Client: The target is a MerR family transcriptional regulator from the Bacteroidota/Chlorobiota group, possibly just one domain of it.

Target sequence: MKKLYYSIGEICKMTGIEAHVLRYWETVFPQLSPMKGKSGARRYKEADIALILELQDLIHHKGYSTQGALKVLEKKASTPGEHQPDAKETLSGDLKRELLEIRETLSVIYQKL

Starting binder, a 65-residue minibinder: SPAELYATMNRAKRLLRRLVESNPALIDPAGMFIATVEDYQDGDDSDEVKAEIRSLARELIRRLS

Every pose and every binding verdict here is computed from predicted structures; nothing has been measured. The starting binder is the first working design. What does the swap S22K do to it?

Consultant: By the model, it is about as likely to bind as before, so the working design stays as it is. S22, in the binder's helix 1, has no steady contact with the target. K22 only grazes the target's E98, and binder R11 now also packs against target E101. Opposite charges can attract, but so slight a touch probably adds little.

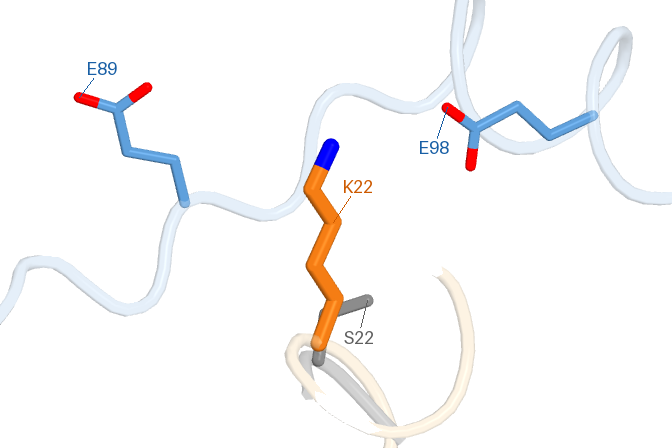
S22K in the binder, with the old side chain in gray, the new one in orange and target residues E89 and E98 in blue. Here and below, any dashes link polar atoms that lie close in one sampled model; the text goes by what most predictions agree on, which may be fewer bonds.

Client: The next candidate joins R18T + S22H + R54A. How does it fare?

Consultant: It underperforms the working design in silico, so none of the three is kept. In the working design, binder R18 (helix 1) forms a salt bridge with target E98, while R54 (helix 3) packs on target Y110 and L113 and hydrogen-bonds to the backbone of L113. The model reaches no reliable pose for the candidate, so its contacts can't be read. Two long, charged side chains give way to small, uncharged ones, which may cost contacts at both sites, but the swaps can't be separated.

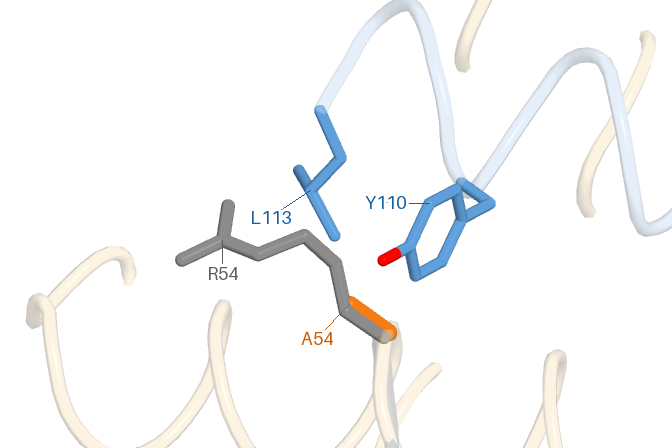
R54A in the binder, the variant laid onto the earlier design's pose, near target Y110 and L113.

Client: What about L15Q alone?

Consultant: No real change in predicted binding, and the working design stands. L15, on helix 1, packs on the target's E101 and I102. Q15 keeps I102, gives up E101 and gains a hydrogen bond to target T105. The whole pose shifts, with small contacts won and lost elsewhere. Glutamine's polar end probably suits T105 about as well as leucine suited its old neighbors.

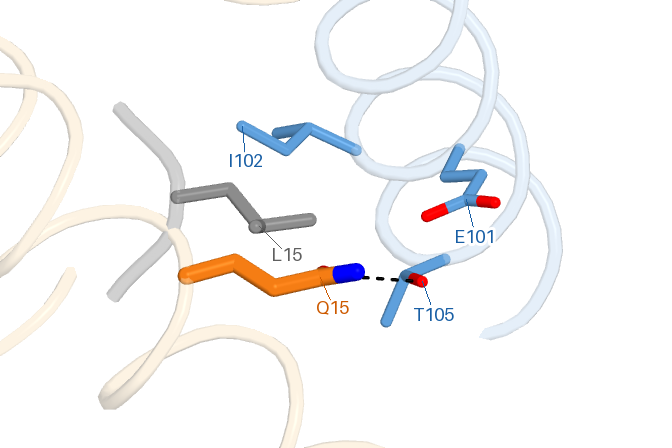
L15Q in the binder, beside target E101, I102 and T105.

Client: And R54K, also alone?

Consultant: The model ranks it level with the working design, which doesn't change. K54 still packs on the target's Y110 and L113 but loses the hydrogen bond to the backbone of L113. Lysine is also long and positively charged, which may be why it stands in for arginine at so little cost.

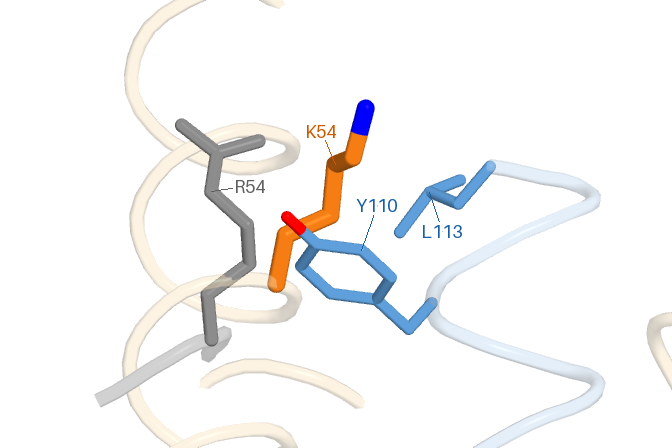
R54K in the binder, beside target Y110 and L113.

Client: Then there is L5M + R11N + R58K.

Consultant: This candidate is a tie in silico, and the working design remains. On helix 1, L5 packs on target I109, and M5 adds K112 and L113. R11's salt bridge with target E101 becomes a hydrogen bond from N11. On helix 3, K58 still packs on target Y110 but loses R58's hydrogen bond to it. Gains and losses may simply cancel, though the trio can't show what each swap does.

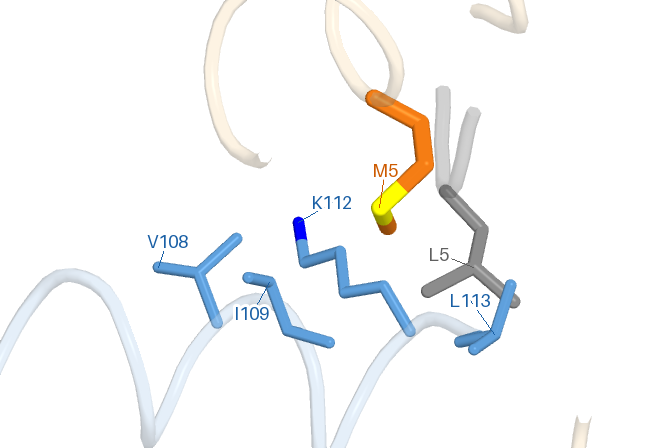
L5M in the binder, beside target V108, I109, K112 and L113.

Client: How does I53F do?

Consultant: It is less likely to bind, by the model, and is not carried forward. I53, on helix 3, packs on target L113 near the end of the target chain. With phenylalanine there, no dependable pose emerges. Both side chains are greasy, so the likelier problem is the bulk of the aromatic ring.

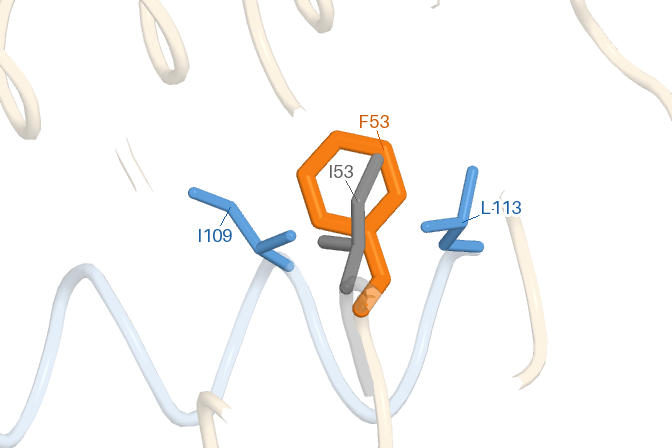
I53F in the binder, the variant laid onto the earlier design's pose, near target I109 and L113.

Client: The next candidate is L15Q + N23M + R54K, made together.

Consultant: It outperforms the working design in silico by a wide margin, so all three swaps are carried forward. Q15 packs on target I102 and hydrogen-bonds to T105, and K54 packs on Y110 and L113, just as each did alone. M23, in the loop after helix 1, only grazes target E89 and L99. The pose also shifts so that binder E52 forms a salt bridge with target R23 and a hydrogen bond to the backbone of H20. That pairing of opposite charges may help. L15Q and R54K were each neutral alone, but N23M has not been tried by itself, so the gain belongs to the set.

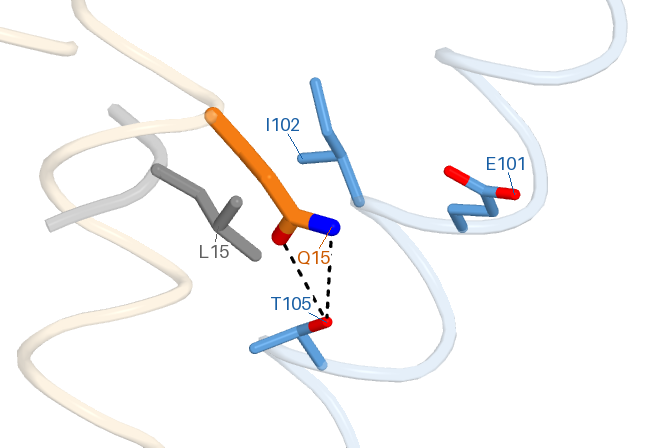
L15Q in the binder, beside target E101, I102 and T105.

Client: On that new working design, what does T8V + L26Q + T36H do?

Consultant: It falls far behind in predicted binding, and the working design is kept. T8 (helix 1) packs on target V108 and I109, T36 (helix 2) lightly touches H20 and R23, and L26 (helix 2) has no steady target contact. The model offers no trustworthy pose. One possibility is that L26 helps hold the binder itself together, a job a polar glutamine would do poorly, but the contacts don't settle which swap hurts.

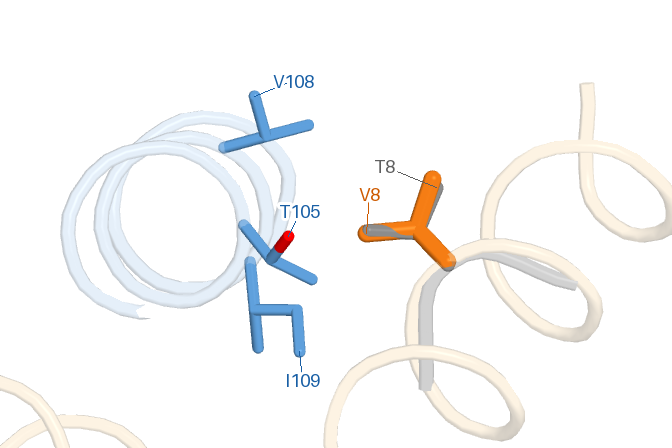
T8V in the binder, the variant laid onto the earlier design's pose, near target T105, V108 and I109.

Client: And F33Y + A35R + L64F?

Consultant: Much less likely to bind, by the model, so the working design is unchanged. This happens despite added contacts: Y33 still packs on target L106, F64 reaches L99 and L106 as well as I102 and R103, and R35 touches R23, Y24 and T27. But R35 also lies close to target K36 and R42, and repulsion between like charges is a plausible cost. Elsewhere, L5 loses I109 and E52 loses its hydrogen bond to the backbone of H20.

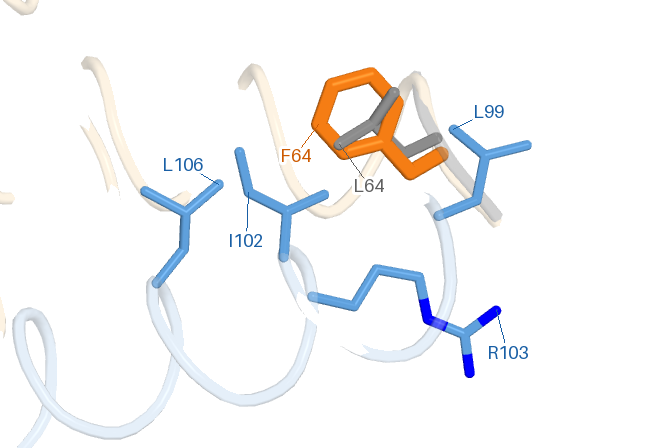
L64F in the binder, beside target L99, I102, R103 and L106.

Client: Next is D28I + A57W + S65Q.

Consultant: It underperforms badly in silico, and nothing is kept. In the working design D28, on helix 2, hydrogen-bonds to the target's Y24 and T66. A57, on helix 3, packs on L106, and S65, at the chain's end, grazes R103. No reliable pose is predicted for the candidate. Isoleucine can't make D28's side-chain hydrogen bonds, which may matter, though tryptophan's bulk in place of A57 is just as open to suspicion.

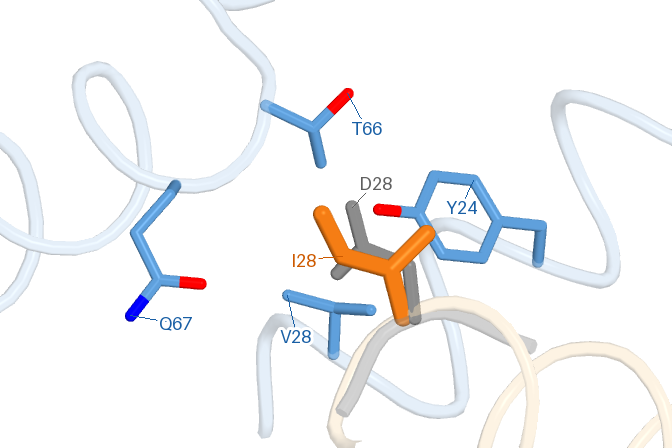
D28I in the binder, beside target Y24, V28, T66 and Q67.

Client: Then T8L + P24Y + S65Y.

Consultant: Predicted binding drops sharply, and the working design stays. T8 packs on target V108 and I109, P24 at the start of helix 2 touches E89 lightly, and S65 grazes R103. Again the model can't settle on a pose. All three new side chains are larger than the old ones, so crowding is a fair guess, but no single swap can be blamed.

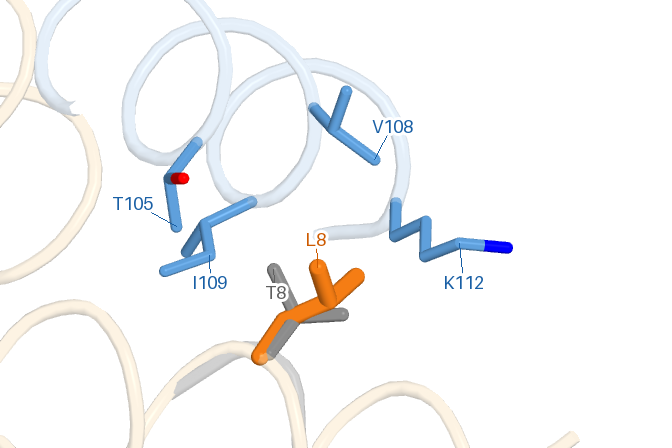
T8L in the binder, beside target T105, V108, I109 and K112.

Client: What if S65Q is made on its own?

Consultant: It is as likely to bind as the working design, by the model, and the design is not updated. Q65 grazes target R103 just as S65 did. Elsewhere, binder D44 gains a salt bridge with target R23 while R18 loses its own with E98, and the ranking hardly moves. This position seems tolerant, which makes S65Q an unlikely sole cause of the earlier failure alongside D28I and A57W.

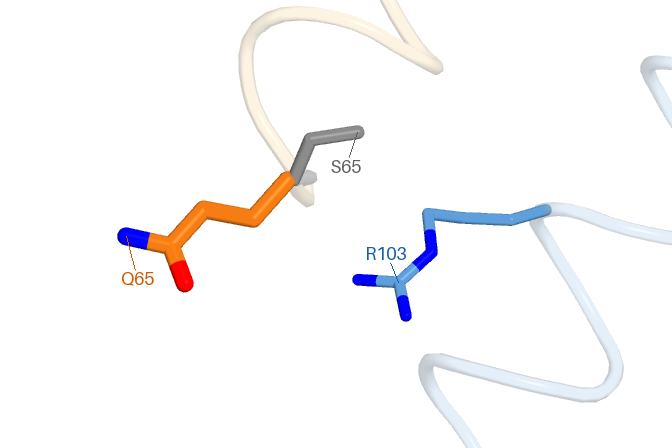
S65Q in the binder, beside target R103.

Client: And D28S alone?

Consultant: It does far worse in silico, so D28 stays. S28 has no steady contact with the target, whereas D28 packs on Y24 and hydrogen-bonds to both Y24 and T66. The loss spreads: M32 leaves target V21, and E52 loses both its hydrogen bond to the backbone of H20 and its salt bridge with R23. Serine is polar but shorter and uncharged, so it probably can't replace the aspartate.

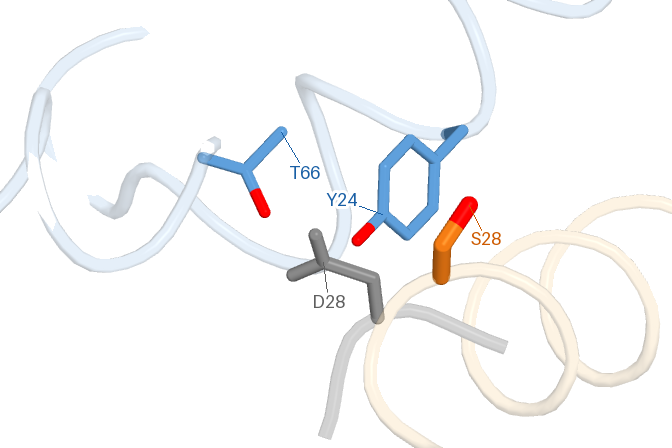
D28S in the binder, beside target Y24 and T66.

Client: The next candidate is Q15W + R18N + D42Y.

Consultant: It is far less likely to bind, by the model, and the working design holds. W15 packs on target E101, I102 and T105 but gives up Q15's hydrogen bond to T105. N18 has no steady target contact, so the salt bridge with E98 is gone, and Y42 touches the target no more than D42 did. The bulky ring at 15 may fit poorly. The lost salt bridge is a weaker explanation, since S65Q lost it too without falling behind.

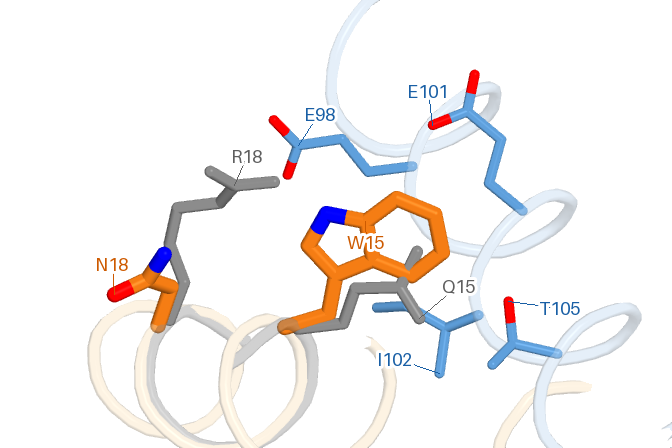
Q15W and R18N in the binder, beside target E98, E101, I102 and T105.

Client: How about R11N + R18Y + E52M?

Consultant: A steep fall in predicted binding, with no swap carried forward. N11 grazes target T105 as R11 did, and Y18 packs on E98 without the salt bridge. M52, on helix 3, packs on H20 but loses E52's hydrogen bond to the backbone there and its salt bridge with target R23. Losing a negative charge beside R23 is a plausible cause, though R18Y is not ruled out.

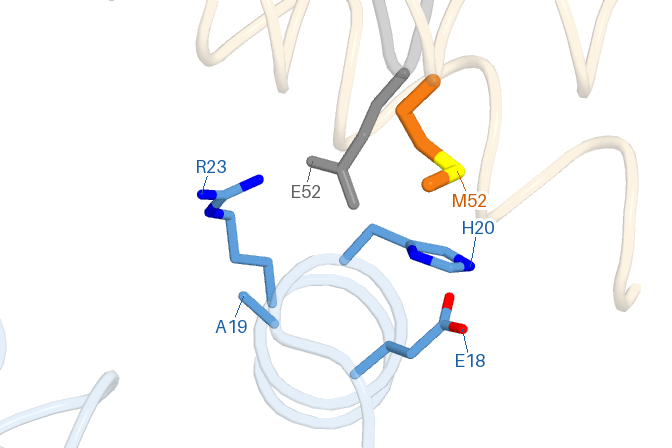
E52M in the binder, beside target E18, A19, H20 and R23.

Client: And A35L + V49A + L64R?

Consultant: It trails the working design by a wide margin in silico and is dropped. L35 packs on target R23 and T27, A49 loses V49's faint touch on R23, and R64 packs on L99 and R103. Extra contacts appear, including M23 on target L95 and L99, yet they don't rescue it. Arginine at 64 sits close to target R103, so like charges may repel, but the three swaps remain entangled.

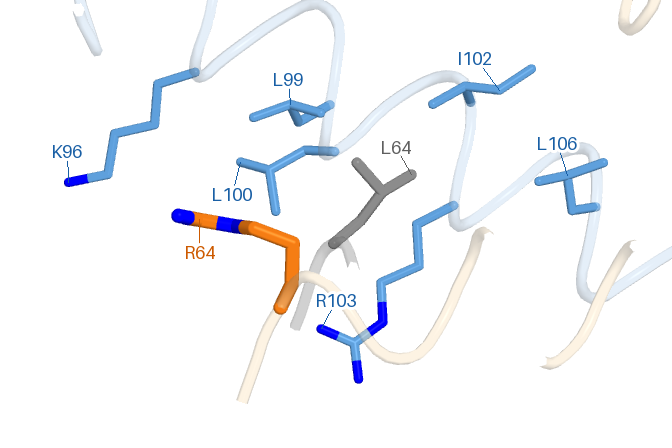
L64R in the binder, beside target K96, L99, L100, I102, R103 and L106.

Client: Next, L19E + L26K + D44P.

Consultant: The model puts it far below the working design, which stays. L19, on helix 1, packs on target L99 and I102. L26 has no steady target contact, and D44, in a loop, grazes R23. No believable pose comes out. A charged glutamate is a poor match for L99 and I102, which may explain part of the fall, but L26K and D44P could contribute too.

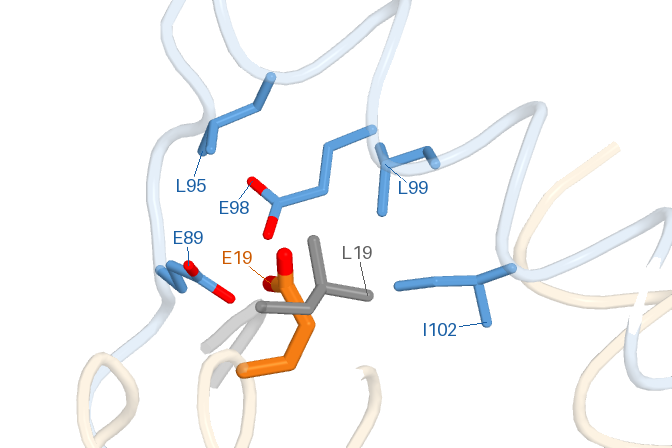
L19E in the binder, beside target E89, L95, E98, L99 and I102.

Client: What does A25S do?

Consultant: It outperforms the working design in silico, a plain gain rather than a huge one, and is carried forward. A25, near the start of helix 2, has no steady target contact. S25 hydrogen-bonds to target D86 through both its backbone and its side chain, and binder D44 gains a salt bridge with target R23. The new side-chain hydroxyl is the likelier source of the gain, because S65Q also gained the D44 salt bridge without improving.

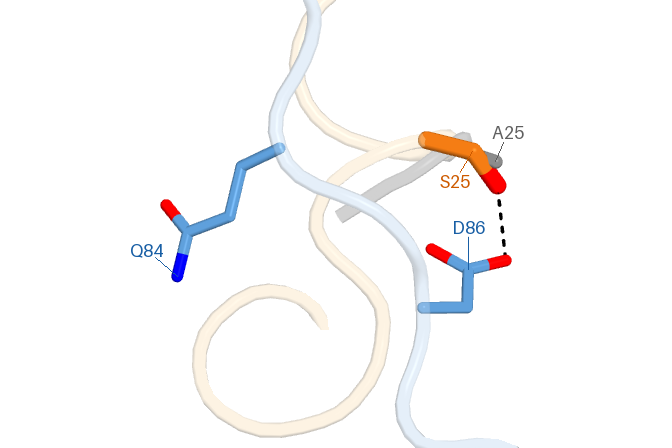
A25S in the binder, beside target Q84 and D86.

Client: Which design is the overall best?

Consultant: The one that now carries L15Q + N23M + R54K + A25S. The model ranks it far more likely to bind than the starting binder, with a confident predicted interface.

Final binder sequence: SPAELYATMNRAKRQLRRLVESMPSLIDPAGMFIATVEDYQDGDDSDEVKAEIKSLARELIRRLS

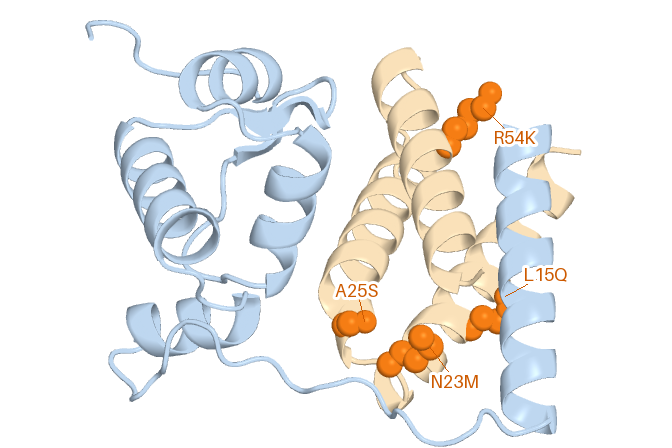
The whole final complex, with the target in pale blue, the binder in pale orange and the side chains that differ from the start as orange spheres.

Client: What does this target want from a binder?

Consultant: The predictions favor greasy side chains along the target's last helix. Binder L19 covers L99 and I102; F33, A57, L60 and I61 gather around L106; L5, M9 and I53 sit against I109 or L113. Size matters as well as greasiness: I53F alone does worse. A charge at 19 looks risky, though L19E was only tried in company.

Around target R23, they favor acids: E52, D39, D44 and E48 all form salt bridges with it in the final pose. E52M failed only within a trio, so its share is uncertain. D28 is the clearest requirement, because D28S alone is far worse. It meets target Y24 and T66, and D28I also failed, in a group.

Small polar contacts can help too. Serine at 25 reaches target D86 and is the one single swap predicted to improve the design. At 15, glutamine and leucine rank alike on the starting design, while tryptophan appears only in a failed trio. At 54, lysine matches arginine, each long and positive; alanine fell short in a mixed candidate. S22K and S65Q are neutral, so those positions offer little leverage.

What to avoid, with less certainty, is added positive charge at 35, near target K36 and R42, or at 64, near R103. Polar swaps at L26 also look unwise, even though it has no steady contact with the target. All of these failed only in combination. Several failing candidates gained contacts, so a new contact is not by itself a sign of better predicted binding.